# Designing a minibinder for an Edwardsiella HTH domain protein

The target is the transposase IS30-like HTH domain-containing protein from Edwardsiella.

Target sequence: MKRLWTKQEERQLEQGIADGQSLKAIAGQLGRTYASVSQKTYVMGLPRRAFYIDQWDINMAHALRAEGLTHPAIAEKLELERRTVDYIIYHKKPDSCHAAV

Starting binder: SEREVVRDYEARLALYRELLEEAEAAVEYFKRNGPGEPGYEWKARKLERRAEIARDLYELLVPLAGQSFPERLREARRRRAAA

Every structure and effect on binding described here is a computed prediction, not a measurement.

## Around the target's Trp56, Glu67 and Asp19

Problem. Binder Ala54 grazes target Trp56 and Met60, while binder Leu57 rests against target Met60 and Glu67. Is a gain, a loss or no change in binding predicted from changing both to Tyr?

Solution. A large loss, with no reliable binding pose. Two bulky rings may crowd helix 2 off the target, though neither can be blamed individually. The starting binder remains the working design.

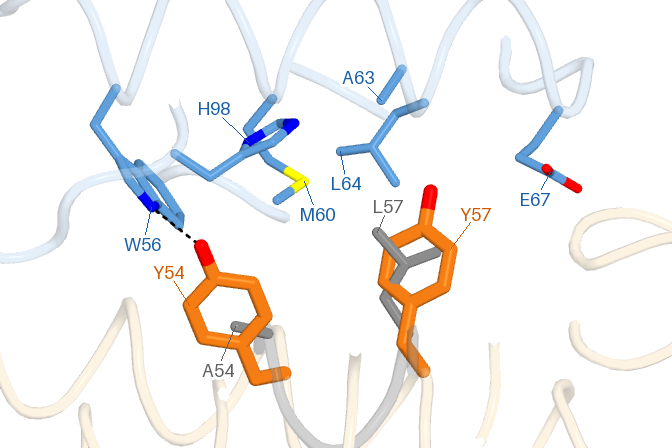
Ala54 to Tyr and Leu57 to Tyr near target Trp56, Met60 and Glu67, with old side chains gray, new ones orange and target residues blue. Each close-up shows one of several predicted models, with close polar atoms joined by dashes; some don't hold up in repeat predictions, and the text doesn't count them.

Problem. Tyr9, in the binder's helix 1, makes no lasting target contact. Classify Tyr9 to Arg by predicted affinity: enhancing, reducing or neutral.

Solution. Neutral. Arginine finds no steady partner either, which probably explains the tolerance. The change is not kept.

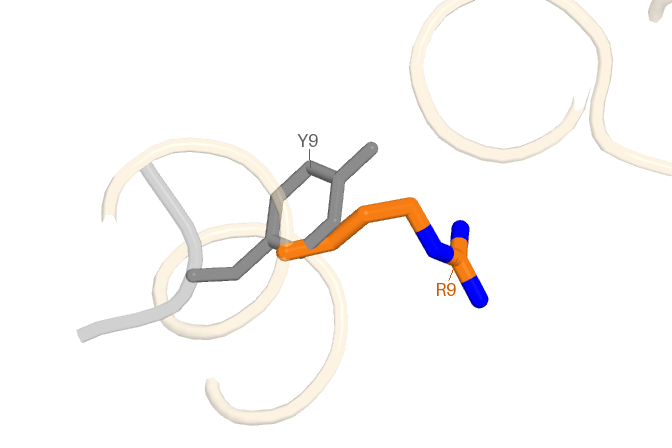
Tyr9 to Arg, with no target residue near enough to draw.

Problem. Binder Ala23 lies against target Trp56, and Arg79 in helix 3 forms a salt bridge with target Glu67. Might Ala23 to Pro with Arg79 to Leu be expected to weaken binding?

Solution. No; predicted binding is similar. Proline still meets Trp56, while leucine loses target contact, suggesting that this salt bridge is dispensable. Neither change is kept.

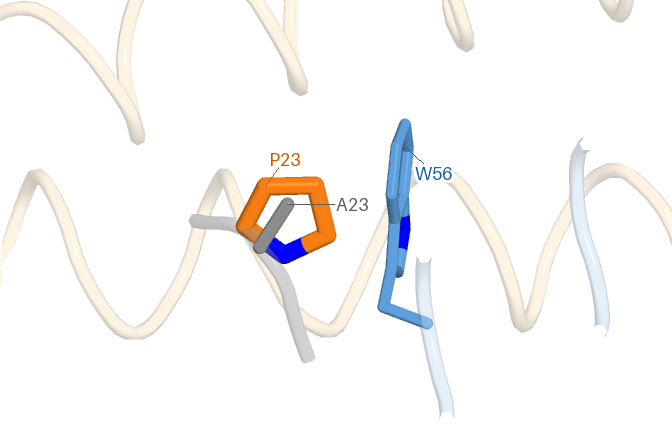
Ala23 to Pro beside target Trp56.

Problem. Binder Lys43 touches target Asp19 and pairs with its charge; the terminal Ala83 has no steady contact. Is a gain, loss or no change predicted when both become Asn?

Solution. A loss, so the mutant is dropped. Neither asparagine holds the target, the binder shifts, and its Glu22 leaves target Trp56. The missing salt bridge is the likelier cause, although the changes are not separated.

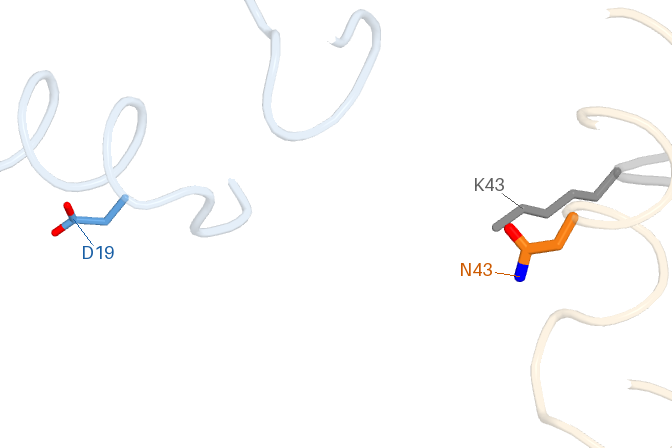
Lys43 to Asn near target Asp19.

Problem. Binder Ala23 touches target Trp56, and binder Ile53 sits against target Met60 and Lys77. Classify Ala23 to Phe with Ile53 to Val by predicted affinity.

Solution. Affinity-reducing, and the pair is discarded. Phe23 reaches target Trp56 and Val101, and Val53 meets Trp56, Met60 and Leu78. The binder shifts toward target His98, losing Leu19's backbone hydrogen bond to Trp56 and Leu57's contact with Met60. The large ring may force this rearrangement, but this mutant alone cannot tell us.

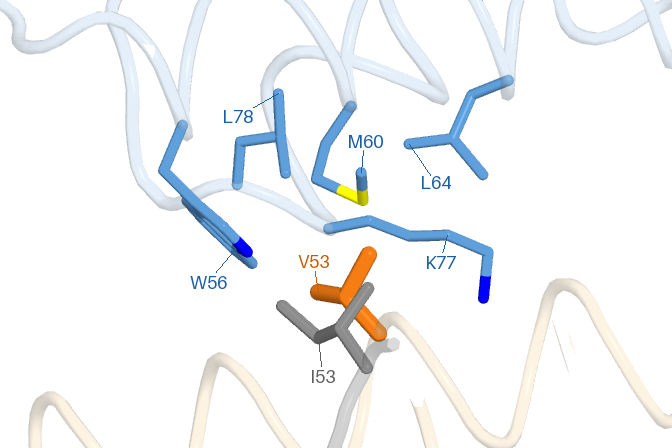
Ile53 to Val among target Trp56, Met60, Lys77 and Leu78.

Problem. Binder Ala54 only brushes target Trp56 and Met60, as binder Leu60 does target Glu67. Might Ala54 to Arg with Leu60 to Ala be expected to weaken binding?

Solution. Yes, far poorer binding is expected, and the mutant, which finds no dependable pose, is dropped. Both mutants enlarging position 54 fare badly, hinting at a tight space, but each carries a second change.

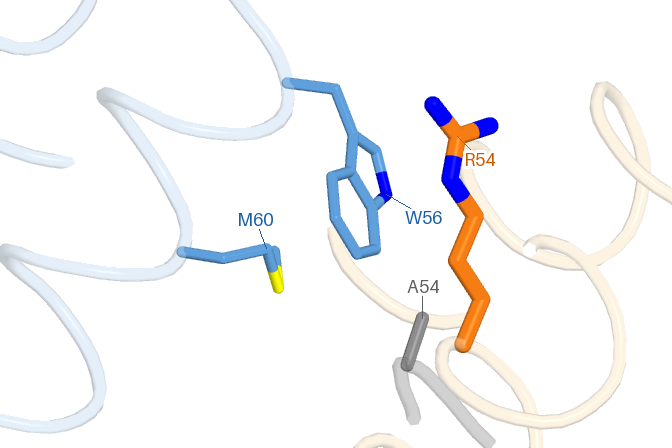
Ala54 to Arg beside target Trp56 and Met60.

Problem. Binder Glu18 has no steady partner, and binder Leu61 just reaches target Glu67. Is a gain, loss or no change predicted from Glu18 to Phe with Leu61 to His?

Solution. No change, and neither is kept. Phe18 leans on target His98, and His61 touches and hydrogen-bonds to Glu67. Added contacts evidently need not improve a prediction.

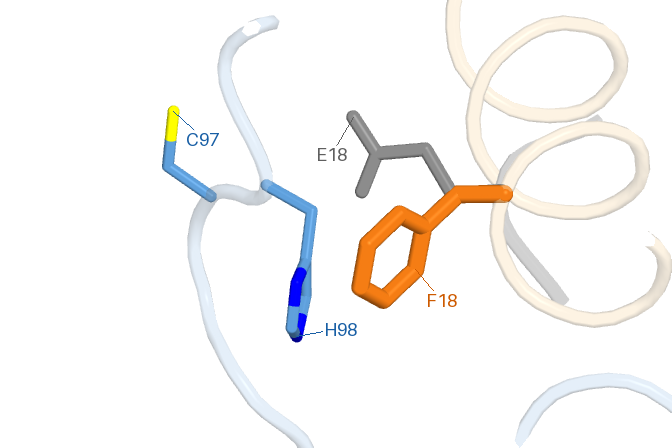
Glu18 to Phe near target Cys97 and His98.

## Around the target's Lys77 and Ala63

Problem. Binder Ile53 contacts target Met60 and Lys77. Classify Ile53 to Val, on its own, by predicted affinity.

Solution. Affinity-enhancing, and this becomes the working design. Valine keeps only the Lys77 contact, so contacts do not explain the gain; perhaps the shorter hydrophobic side chain lets helix 2 seat more comfortably. The earlier paired loss now points to Phe23.

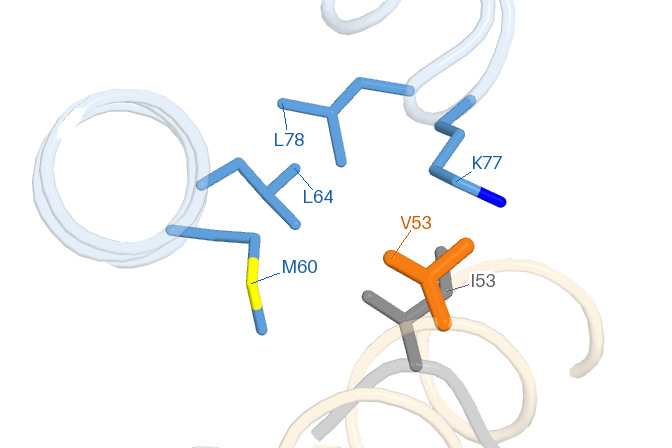
Ile53 to Val among target Met60, Leu64, Lys77 and Leu78.

Problem. Binder Glu22 lies on target Trp56. Binder Arg49 hydrogen-bonds to the target's Lys77 backbone and touches its Glu79. Might Glu22 to Trp with Arg49 to Lys be expected to weaken binding?

Solution. No; it should be similar. Trp22 spreads over target Gln55, Trp56 and His98, while Lys49 hardly reaches Lys77 or Glu79. The effects may cancel, or both may be small. Neither change is kept.

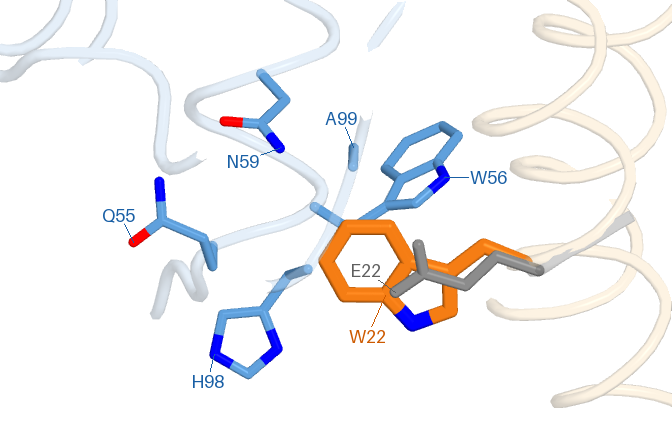
Glu22 to Trp near target Gln55, Trp56 and His98, with the old binder overlaid on the new pose.

Problem. Binder Tyr16 covers target Ala63 and Glu67, hydrogen-bonding to the latter. Binder Arg50 forms salt bridges with target Asp54 and Asp57 and lies against Trp56. Is a gain, loss or no change predicted from Tyr16 to Asn with Arg50 to Lys?

Solution. A large loss, with no credible pose, so the pair is dropped. Asparagine lacks the ring's reach, and lysine, though positive, may not span two carboxylates as arginine's broad tip can.

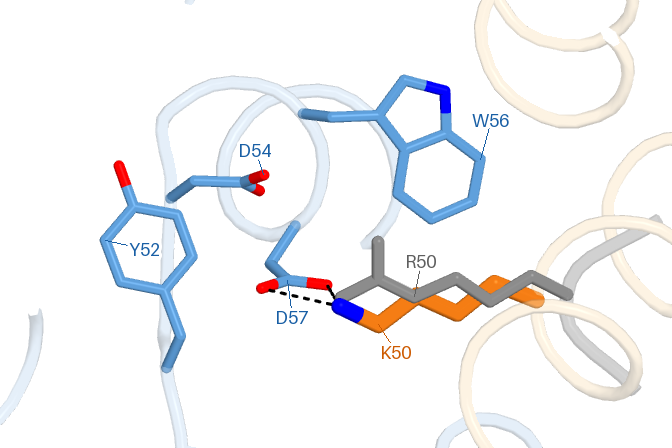
Arg50 to Lys near target Asp54, Trp56 and Asp57.

Problem. Binder Arg49 contacts the target's Lys77 backbone and Glu79. Classify Arg49 to Asn by predicted affinity.

Solution. Neutral. Asparagine preserves both the backbone hydrogen bond and the Glu79 contact, so positive charge seems optional here. The working design keeps arginine.

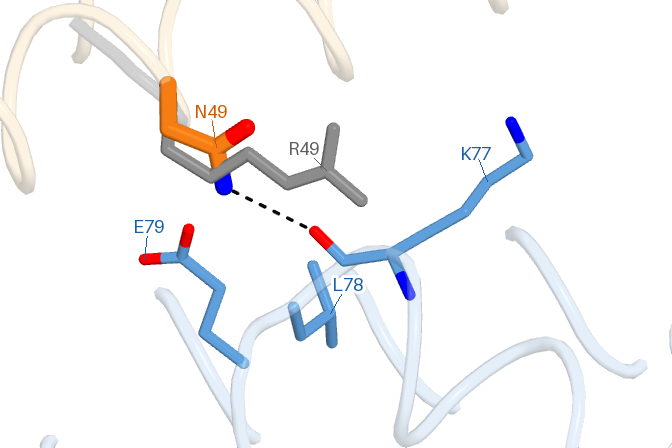
Arg49 to Asn beside target Lys77, Leu78 and Glu79, with the old binder overlaid on the new pose.

Problem. Binder Tyr16 rests on target Ala63 and hydrogen-bonds to Glu67. Might Tyr16 to Asn alone be expected to weaken binding?

Solution. Yes, poorer binding is expected, and tyrosine stays. Asparagine scarcely reaches either partner. The binder shifts, gaining some contacts, but its Leu19 and Ala23 lose their links to target Trp56. Tyrosine probably anchors helix 1. This loss is milder than the paired one, suggesting that Arg50 matters too.

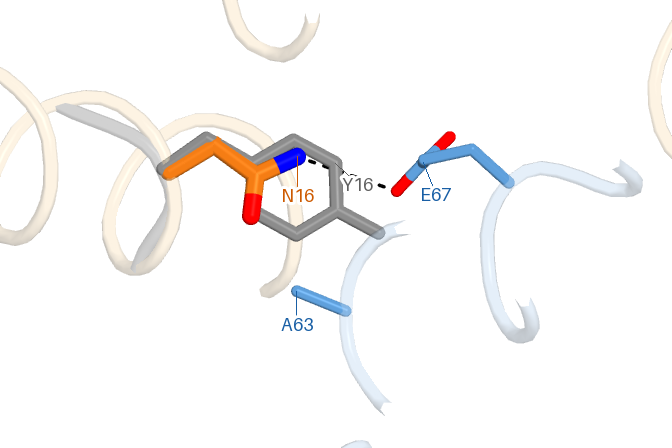
Tyr16 to Asn near target Ala63 and Glu67, with the old binder overlaid on the new pose.

## The target's chain end and the interface rim

Problem. Binder Ala23 touches target Trp56, while Phe69, in a binder loop, has no steady target contact. Is a gain, loss or no change predicted from Ala23 to Val with Phe69 to Asp?

Solution. A gain, and both changes enter the working design. The pose shifts: binder Val23, Ala26 and Leu47 gather around the target's terminal Val101, and Val53 reaches target Leu78, while Leu19 loses its backbone hydrogen bond to Trp56. Asp69 makes no steady contact. The new hydrophobic cluster is a plausible cause, though this pair does not isolate it.

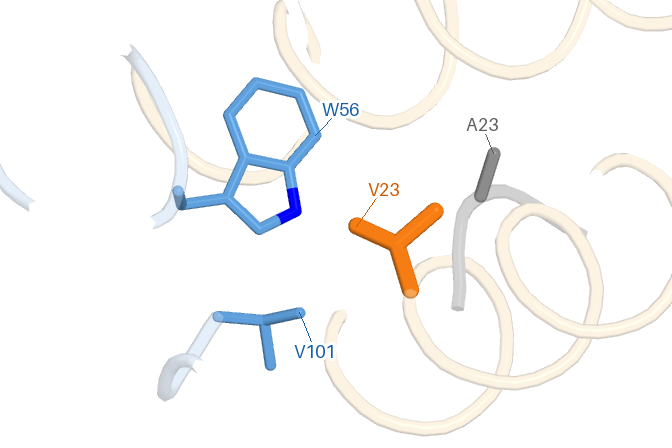
Ala23 to Val near target Trp56 and Val101.

Problem. In the working design, Asp56 forms a salt bridge with target Lys77. Classify Asp56 to Glu by predicted affinity.

Solution. Affinity-reducing, so aspartate stays. The salt bridge survives, leaving the loss unexplained by contacts; the longer, more flexible side chain may hold it less favorably.

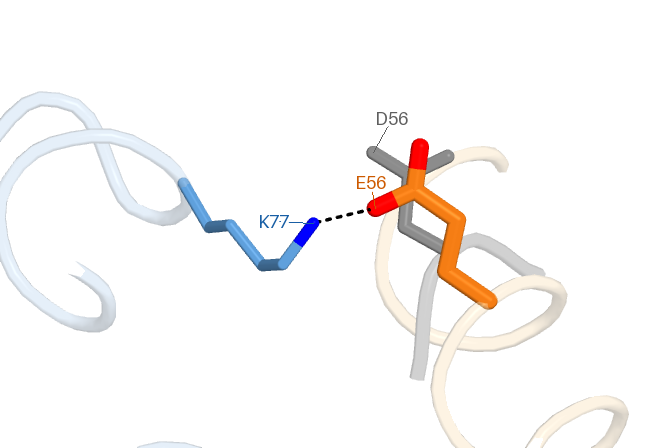
Asp56 to Glu beside target Lys77.

Problem. Binder Trp42 now lies against target Gln21. Might Trp42 to Glu be expected to weaken binding?

Solution. No; it should be similar. Glutamate has no steady partner, so the ring's contact probably contributes little. The change is not kept.

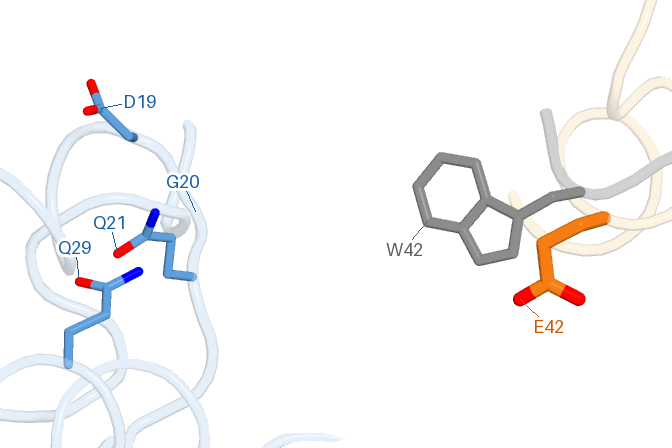
Trp42 to Glu near target Asp19, Gly20 and Gln21.

Problem. Arg80, in the binder's helix 3, holds target Glu67 by a salt bridge and a backbone hydrogen bond, and touches target Gly68. Is a gain, loss or no change predicted from Arg80 to Ala?

Solution. A loss, so arginine stays. Alanine only skims target Glu67 and Leu69. Helix 1 regains contacts with target Trp56, but the cluster around Val101 dissolves. Arg80 may therefore steady the whole pose.

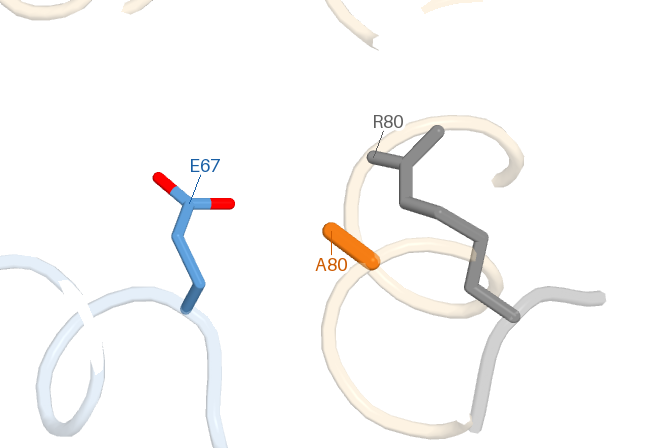
Arg80 to Ala beside target Glu67, with the old binder overlaid on the new pose.

Problem. Binder Tyr9 has no lasting contact, and binder Val23 sits on target Val101. Classify Tyr9 to Arg with Val23 to Ala by predicted affinity.

Solution. Affinity-reducing, and the mutant is dropped. Arg9 finds no partner. Ala23 returns to target Trp56, the Val101 cluster disappears, and binder Val53 leaves target Leu78. Since Tyr9 to Arg was neutral earlier and Asp69 is still present, Val23 probably accounts for the previous gain.

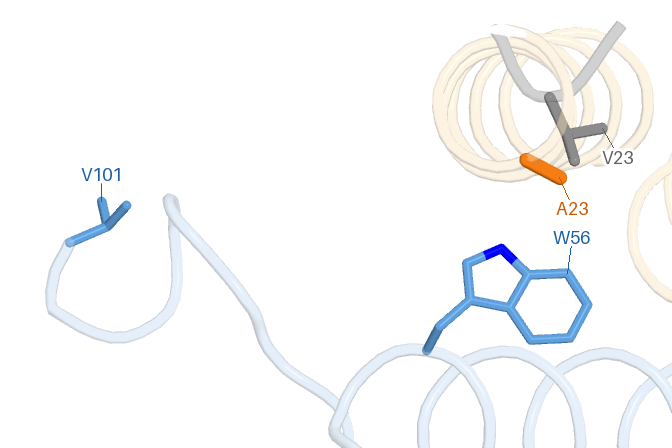
Val23 to Ala near target Trp56 and Val101.

## What this target wants from a binder

The best design carries Ile53 to Val, Ala23 to Val and Phe69 to Asp. Its interface is confidently modelled, and its predicted binding is far better than the starting binder's.

Final binder: SEREVVRDYEARLALYRELLEEVEAAVEYFKRNGPGEPGYEWKARKLERRAEVARDLYELLVPLAGQSDPERLREARRRRAAA

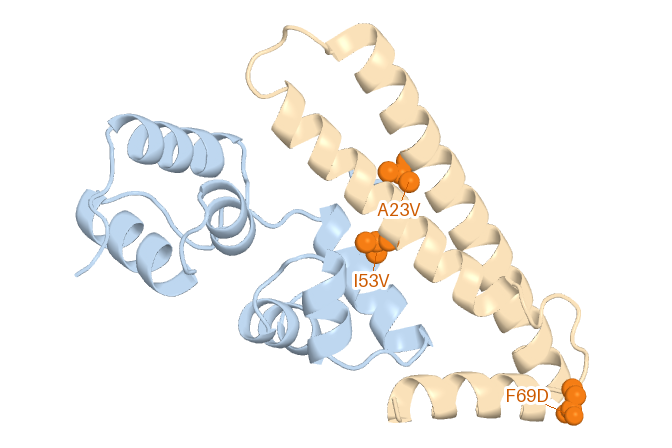
The final complex, with the target pale blue, the binder pale orange and the changed side chains as orange spheres.

The predictions favor compact hydrophobic side chains at two binder positions: Val53 against target Met60, Lys77 and Leu78, and Val23 against target Val101. At position 23, alanine appears too small and phenylalanine too large.

Around this core, they favor Tyr16's ring and hydroxyl at target Ala63 and Glu67, Arg80 at Glu67, and the short acidic Asp56 at Lys77. On evidence from paired changes only, they also favor Arg50 between target Asp54 and Asp57, Lys43's positive charge, a small residue at 54 and leucine at 57.

Binder positions 9, 42 and 49 look tolerant, and extra aromatic contact with target His98 brings no evident predicted benefit. Avoid crowding the face of helix 2, shortening Tyr16 or Arg80, or assuming that a replacement of the same charge will serve equally well.